Changing a minibinder against a bacterial AMP-binding enzyme

The surface this binder covers lies toward the end of the target chain, where a loop containing proline, threonine and serine leads into a helix bearing both hydrophobic and polar side chains. The target comes from a bacterial AMP-binding enzyme, and the 93-residue minibinder faces it with three strands. Every structure and binding effect described here is a computational prediction, not a measurement.

Target sequence: GPFDVESALIEHPAVIEAAVIGKPDPERTELVKAFVVLQPQFRADAALAEELKQHVRKRLSAHAYPREVEFVDELPKTPSGKIQRFLLRNQEIAKAQAGVN

Starting binder: MTLIEKIKKTAHEFFKKKGLKSRVRSSKHGDHIVLMIAAYADVGGEDVLVFAVIAVFKEDASLSEIVEALAKAAAKGEEDLKALLEELKKLSQ

Predicted starting complex, target first:
């Protein structure tokens, strides 16, 4: 599940924290997307995104990995520090409605 | 100070006056910005979400365009509520 993917991502030395959501997808009905905050010495690029996907694939299974990885400076949190994953899901819905992805 | 920074500051001051804590977040996605504004009340030691809006607009959007995007995003929530109310009225039939 999404928690297992998050745990695998956090094991990677580049990752400070991660949040995983399911977003709507025309091809798969729902697509797994990860939002990742990187340690400052790592570069947010396509190569690292692919490395993280493969890391999760190895740790869980050949079919259990995020199809999309987005690097962010911070995750949305409550004042007490709880990650608000539904806001990320709603963000992705709003992006899709505006034709942005 | 950029326009986005001014908007964040204004939103924070607005909710602070109402006794709410806010979180305002923006991110760049190509030539677009996603702006997320959330406000929380403390209810019995818990952070309870009482306001949220997510707007998408071009990076070079004017203030009036950003205000319009926020207004449109807020109106969608009201549309959903109205649709739910119409379904609930059917229970009296």
């Amino acid at each position: 599940g999404p928690f297992d993917v998050e745990s695998a991502l956090i094991e990677h030395p580049a990752v400070i924290e991660a949040a995983v959501i399911g977003k709507p997808d025309p091809e798969r009905t729902e697509l797994v997307k990860a939002f990742v905050v990187l340690q400052p010495q790592f570069r947010a690029d396509a190569a690292l995104a692919e490395e993280l996907k493969q890391h999760v694939r190895k740790r869980l299974s050949a079919h259990a990995y995020p199809r999309e990885v987005e690097f962010v400076d911070e995750l949305p949190k409550t004042p007490s520090g709880k990650i608000q994953r539904f806001l990320l899901r709603n963000q992705e819905i709003a992006k899709a409605q505006a034709g942005v992805n | 100070m950029t326009l986005i920074e001014k908007i964040k500051k204004t939103a924070h001051e607005f909710f602070k006056k109402k006794g709410l804590k806010s979180r305002v977040r923006s991110s760049k996605h190509g030539d677009h910005i996603v702006l997320m504004i959330a406000a929380y009340a403390d209810v019995g030691g818990e952070d309870v979400l009482v306001f949220a809006v997510i707007a998408v607009f071009k990076e070079d959007a004017s203030l009036s365009e950003i205000v319009e995007a926020l207004a449109k995003a807020a109106a969608k929530g009201e549309e959903d509520l109205k649709a739910l109310l119409e379904e609930l009225k059917k229970l009296s039939q």

Each round changes binder residues in the working design, meaning the best so far, and is judged against it.

Q: Round 1 makes Y40F and I54P. Binder Tyr40, on strand 2, rests against target Thr78 and Pro79; binder Ile54, on strand 3, meets target Asn90 and Gln91. How would you characterise the effect?

A: Unfavourable: predicted binding suffers greatly. Phe40 keeps both loop contacts and adds target Gln84, while Pro54 meets only target Ala94. Proline lacks a backbone NH and probably disturbs the strand, though neither change is tested alone.

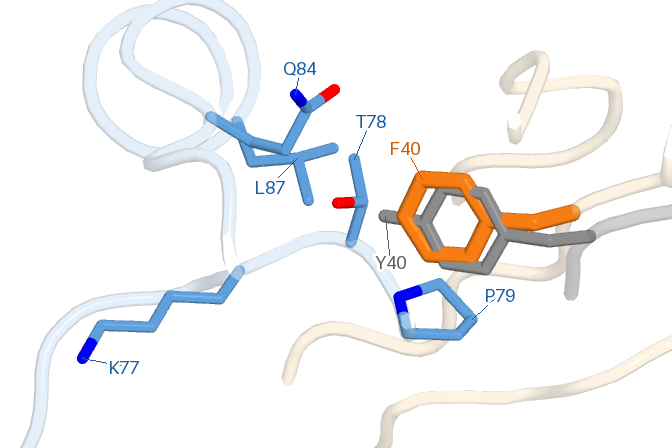
Y40F beside target Thr78, Pro79 and Gln84, with the old side chain gray, the new one orange and target residues blue. Each close-up shows one of several predicted models, with close polar atoms joined by dashes; only those that persist from model to model count as bonds in the text.

Q: Round 2 makes R23P and S27P on strand 1, where Arg23 lies against target Pro79 and Ser27 grazes target Gln91. How does binding change?

A: The pair erodes predicted binding. Pro23 only brushes target Lys77, and Pro27 still grazes Gln91. Lost packing and two prolines in one strand are plausible causes.

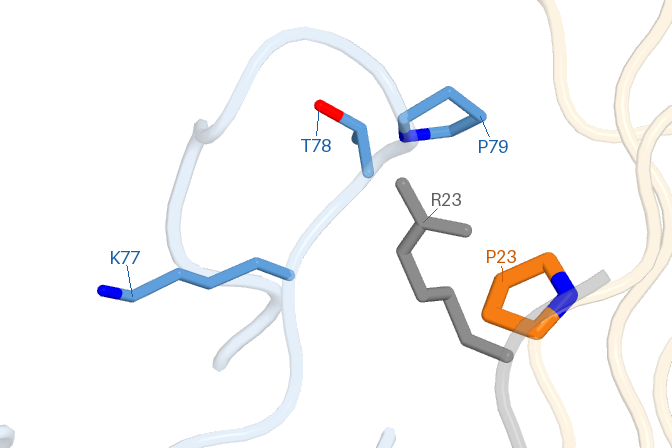
R23P near target Lys77, Thr78 and Pro79.

Q: Round 3 makes V34Q on strand 2 and V56L on strand 3. Val34 contacts target Gln91 and Lys95, and Val56 target Ala94 and Ala98. Keep, cut or indifferent?

A: Cut; modelled binding worsens sharply, and no reliable complex emerges. Small, strand-favouring valines may fit against this helix better than longer side chains.

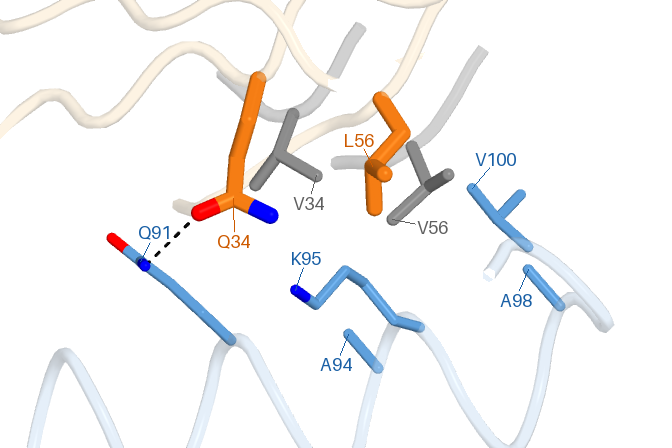
V56L and V34Q with target Gln91, Ala94, Lys95 and Ala98.

Q: Round 4 makes R25Y on strand 1 and H32I on strand 2. Arg25 touches target Pro76 and hydrogen-bonds to target Gln91 and the Glu74 backbone; His32 touches target Val100. True or false: binding weakens?

A: False, it is predicted to strengthen, and both changes enter the working design. Tyr25 lies against target Glu74 and Pro76 and hydrogen-bonds to the Lys77 backbone. Ile32 retains the Val100 contact, while binder His29 loses its hydrogen bond to target Lys95. A ring against proline, a nonpolar partner for valine, or both may explain the gain.

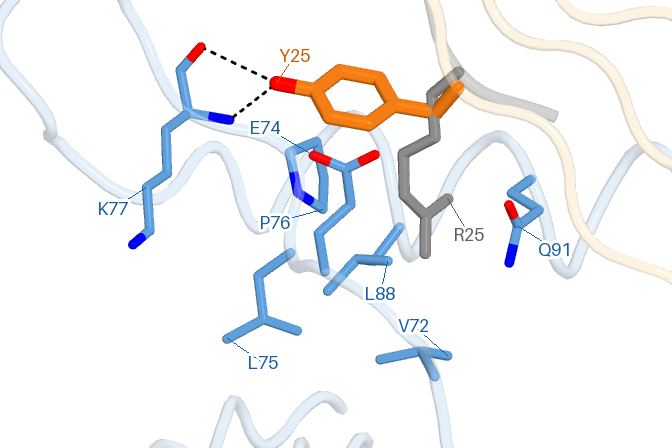
R25Y among target Glu74, Pro76, Lys77 and Gln91.

Q: Round 5 makes Y40V and D47Y. Binder Tyr40 and Asp47, the latter on strand 3, both touch target Thr78 and Pro79. Tyr40 now also hydrogen-bonds to target Gln84, and Asp47 bonds to the backbone and side chain of target Ser80. What is the effect?

A: Very unfavourable: computed binding suffers, with no dependable placement of the binder. Valine cannot supply the hydroxyl, and tyrosine may be too bulky to replace aspartate.

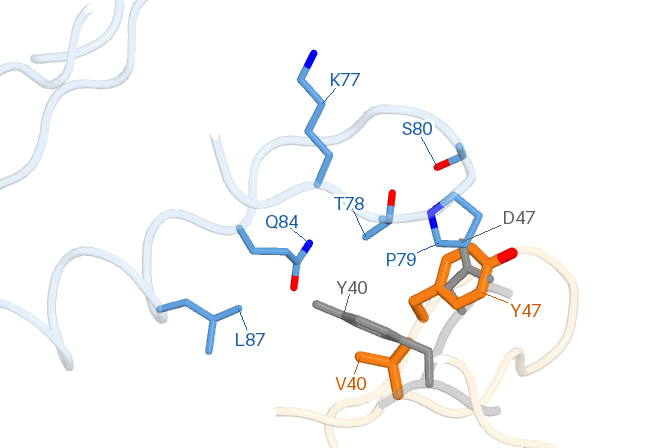
D47Y and Y40V around target Thr78, Pro79, Ser80 and Gln84.

Q: Round 6 makes R23K and M36I. Arg23 touches target Pro79, and Met36, on strand 2, touches target Leu87 and Gln91. Briefly, what happens to binding?

A: The pair boosts predicted binding and joins the working design. Lys23 only skims target Lys77 through Pro79, and Ile36 keeps just Leu87. These contacts do not explain the gain, although isoleucine's preference for strands might contribute.

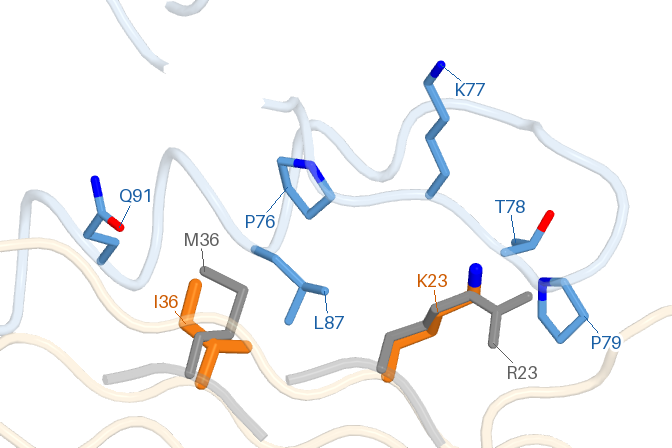
M36I and R23K with target Pro79, Leu87 and Gln91.

Q: Round 7 makes I36F and V56Y. Ile36 sits on target Leu87, and Val56 on target Ala94 and Ala98. What is your call?

A: Cut; expected binding is far worse, and the binder's position becomes uncertain. Either ring could crowd the target helix.

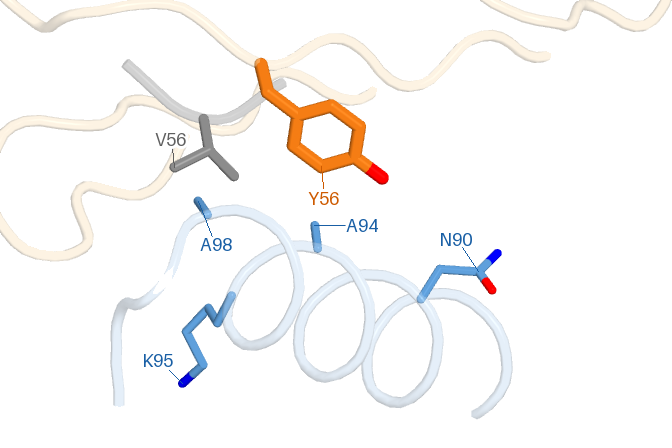
V56Y facing target Ala94 and Ala98.

Q: Round 8 makes D47Q and I54N. Asp47 holds target Thr78 through Ser80, while Ile54 contacts target Leu87, Asn90 and Gln91. True or false: the binder becomes weaker?

A: True, much weaker in the prediction. Gln47 hydrogen-bonds to target Thr78 and Ser80, but Asn54 touches only target Asn90. Losing hydrophobic packing at 54 or charge at 47 may outweigh the added bond.

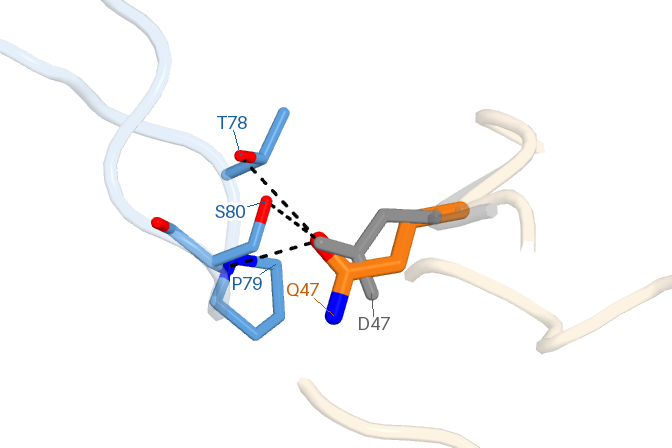
D47Q beside target Thr78, Pro79 and Ser80.

Q: Round 9 makes Y25K and A52I. Tyr25 engages target Glu74, Pro76 and Lys77, while Ala52, on strand 3, scarcely reaches target Leu87. How would you describe the effect?

A: Unfavourable: modelled binding suffers badly, leaving no trustworthy arrangement. Lysine gives up the ring against Pro76, and isoleucine may overfill alanine's space.

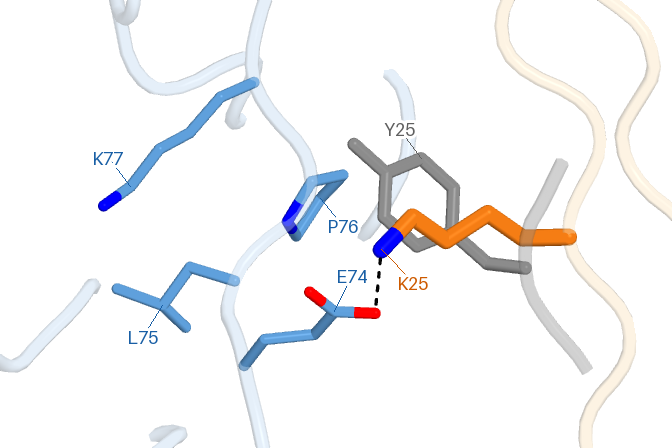
Y25K along target Glu74 through Lys77.

Q: Round 10 makes K21Q and Y40R. Lys21, on strand 1, touches target Pro79; Tyr40 meets target Thr78, Pro79 and Gln84. What does this do to binding?

A: It severely erodes predicted binding, and new contacts cannot be assigned. Flexible, charged arginine may replace the ring poorly, but the share due to K21Q is unknown.

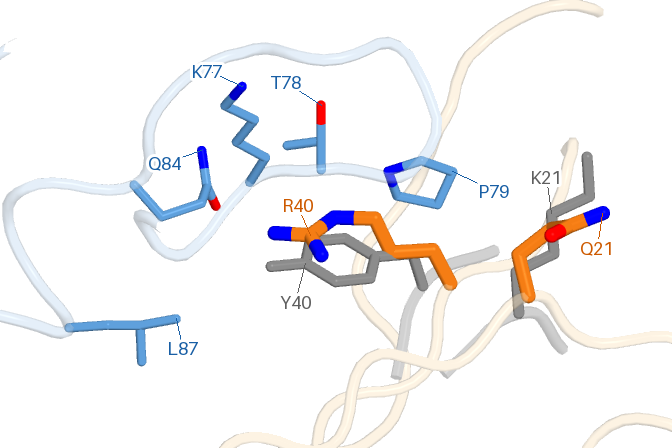
Y40R and K21Q laid onto the earlier design's pose near target Thr78, Pro79 and Gln84.

Q: Round 11 makes V34T and Y40D. Val34 meets target Gln91 and Lys95, and Tyr40 spans target Thr78, Pro79 and Gln84. Keep, cut or indifferent?

A: Cut; computed binding worsens greatly, without a settled complex. Both changes make packing surfaces more polar, which probably makes them costlier to bury.

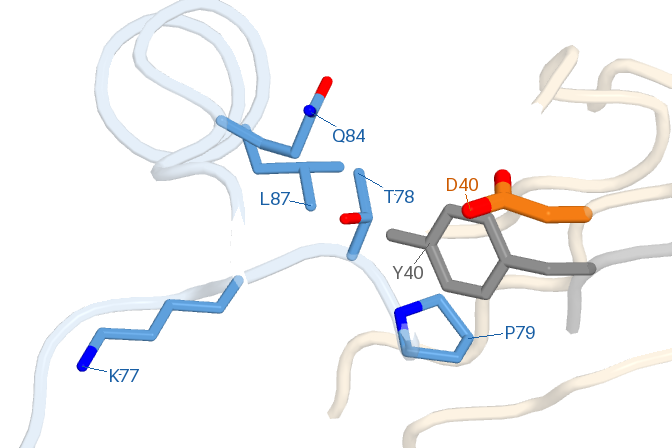
Y40D near target Thr78, Pro79 and Gln84.

Q: Round 12 makes Y25K and I36Q. Tyr25 covers target Glu74 and Pro76 and bonds to Lys77; Ile36 covers target Leu87. True or false: binding weakens?

A: True, it is predicted to be far weaker, with no clear bound position. Flexible polar side chains seem poor partners for Pro76 and Leu87, although Y25K again comes with another change.

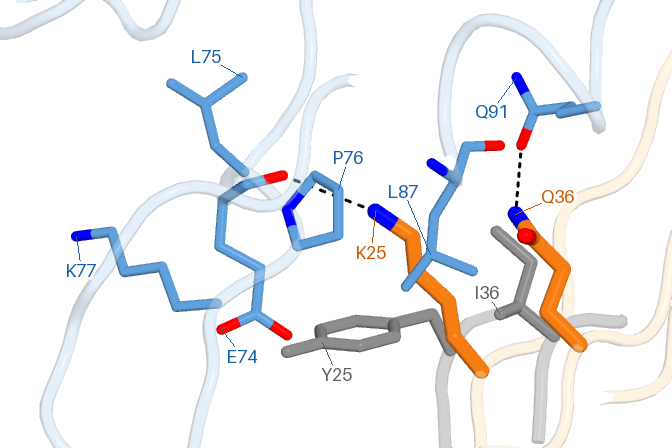
Y25K and I36Q with target Glu74, Pro76, Lys77 and Leu87.

Q: Round 13 makes Y25F and D47E. Tyr25 hydrogen-bonds to the target's Lys77 backbone, and Asp47 to target Ser80. How would you characterise the effect?

A: Unfavourable: predicted binding suffers. Phe25 still lies on target Glu74 and Pro76 but loses the Lys77 bond. Glu47 keeps the Ser80 bonds and adds one to target Thr78. The missing hydroxyl is a likely cause, though the longer acid may also cost something.

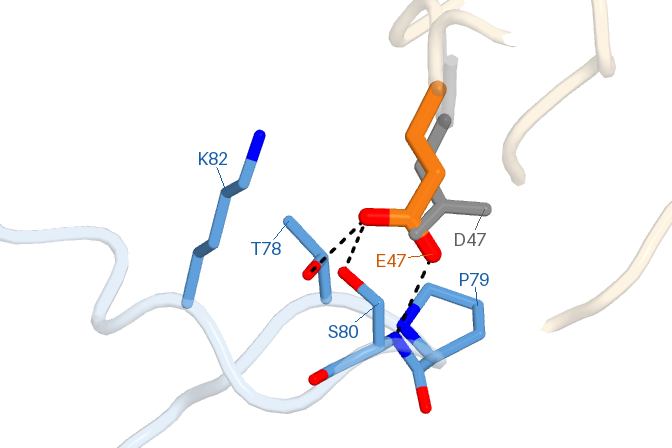
D47E beside target Thr78, Pro79 and Ser80.

Q: Round 14 makes A38G and D47N. Ala38, on strand 2, brushes target Leu87, and Asp47 holds target Thr78 through Ser80. How does binding respond?

A: The pair erodes modelled binding. Gly38 has no lasting contact. Asn47 keeps target Pro79 and the Ser80 side-chain bond but loses Thr78 and the backbone bond, and binder Tyr40 loses its bond to target Gln84. A neutral amide may support this network less well, and glycine may loosen the strand.

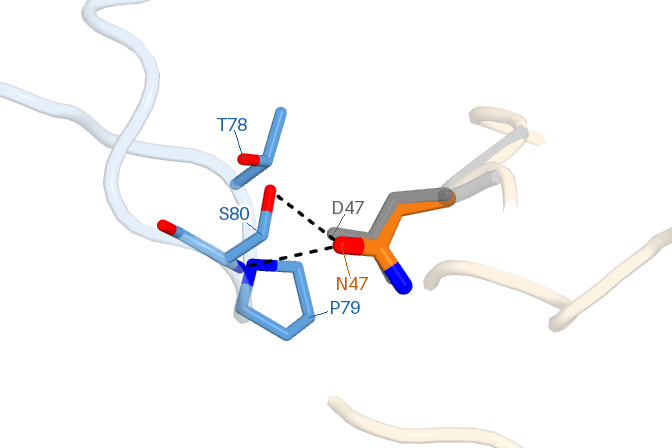
D47N with target Thr78, Pro79 and Ser80.

Q: Round 15 makes Y40F and A52M. Tyr40 rests on target Thr78 and Pro79 and bonds to Gln84; Ala52 grazes target Leu87. What is your call?

A: Cut; expected binding worsens. Phe40 preserves the packing without the hydrogen bond, while Met52 reaches target Phe86 and Leu87. The lost hydroxyl or crowding by methionine could outweigh that extra contact.

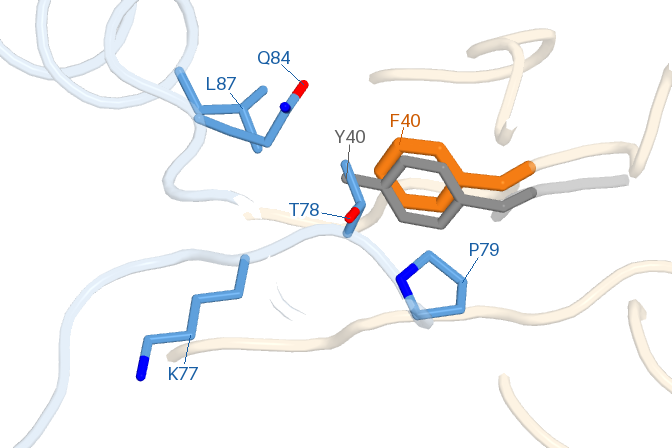
Y40F against target Thr78, Pro79 and Gln84.

Q: Round 16 makes Y40I and E46K. Tyr40 contacts target Thr78, Pro79 and Gln84, whereas binder Glu46, on strand 3, has no regular target partner. True or false: the binder becomes weaker?

A: True, predicted binding falls steeply and the bound geometry is unclear. Isoleucine lacks both ring and hydroxyl, which may explain it, though the charge reversal could act indirectly.

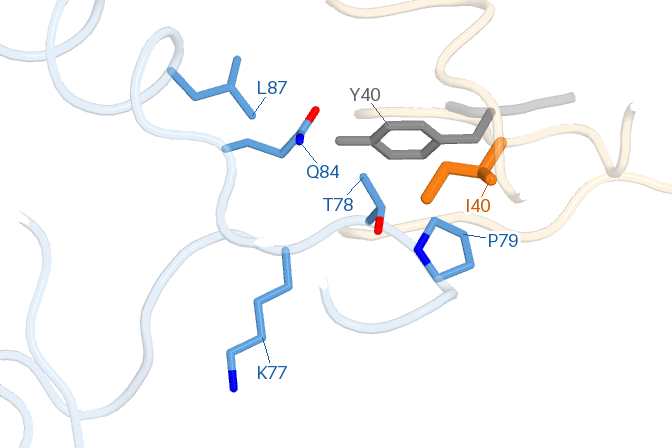
Y40I laid onto the earlier design's pose beside target Thr78, Pro79 and Gln84.

Q: Round 17 makes I32M and Y40P. Ile32 touches target Val100, and Tyr40 target Thr78, Pro79 and Gln84. What is the effect?

A: Unfavourable: computed binding suffers heavily, with no credible complex. Proline removes the aromatic ring and probably distorts strand 2; the effect of Met32 cannot be separated.

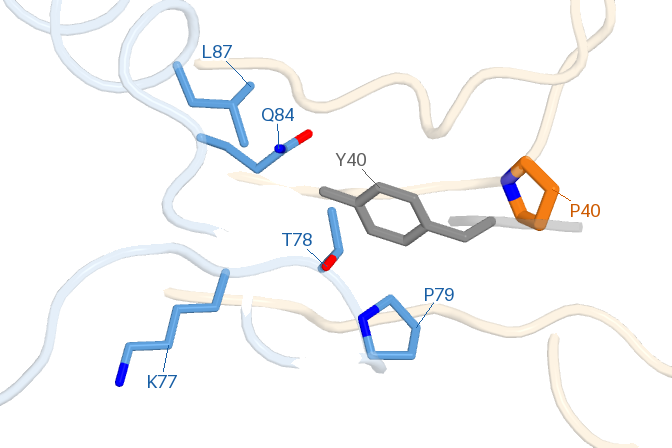
Y40P laid onto the earlier design's pose near target Thr78, Pro79 and Gln84.

The best design overall carries R25Y and H32I from round 4 with R23K and M36I from round 6, and is predicted to bind far better than the start.

Final binder: MTLIEKIKKTAHEFFKKKGLKSKVYSSKHGDIIVLIIAAYADVGGEDVLVFAVIAVFKEDASLSEIVEALAKAAAKGEEDLKALLEELKKLSQ

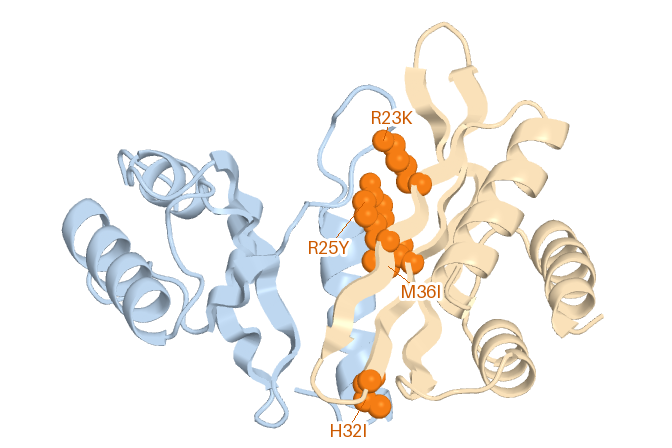
The final complex, with the target pale blue, the binder pale orange and side chains that differ from the start as orange spheres.

At the target loop, the predictions favour binder side chains that both pack and hydrogen-bond: Tyr25 against target Pro76 and the Lys77 backbone, Tyr40 against target Thr78, Pro79 and Gln84, and the short, acidic Asp47 at target Ser80. Along the target's helix and tail, they favour branched aliphatic residues, with binder Ile36 and Ile54 on Leu87, Val34 on Gln91 and Lys95, Val56 on Ala94 and Ala98, and Ile32 on Val100. Binder Leu49 covers target Phe86 but is never varied.

The predictions disfavour prolines in the strands, larger side chains at binder positions 52 and 56, polar replacements for the aliphatic residues, and even close substitutes for the two tyrosines or Asp47. Because all changes come in pairs, each single-position preference remains an inference.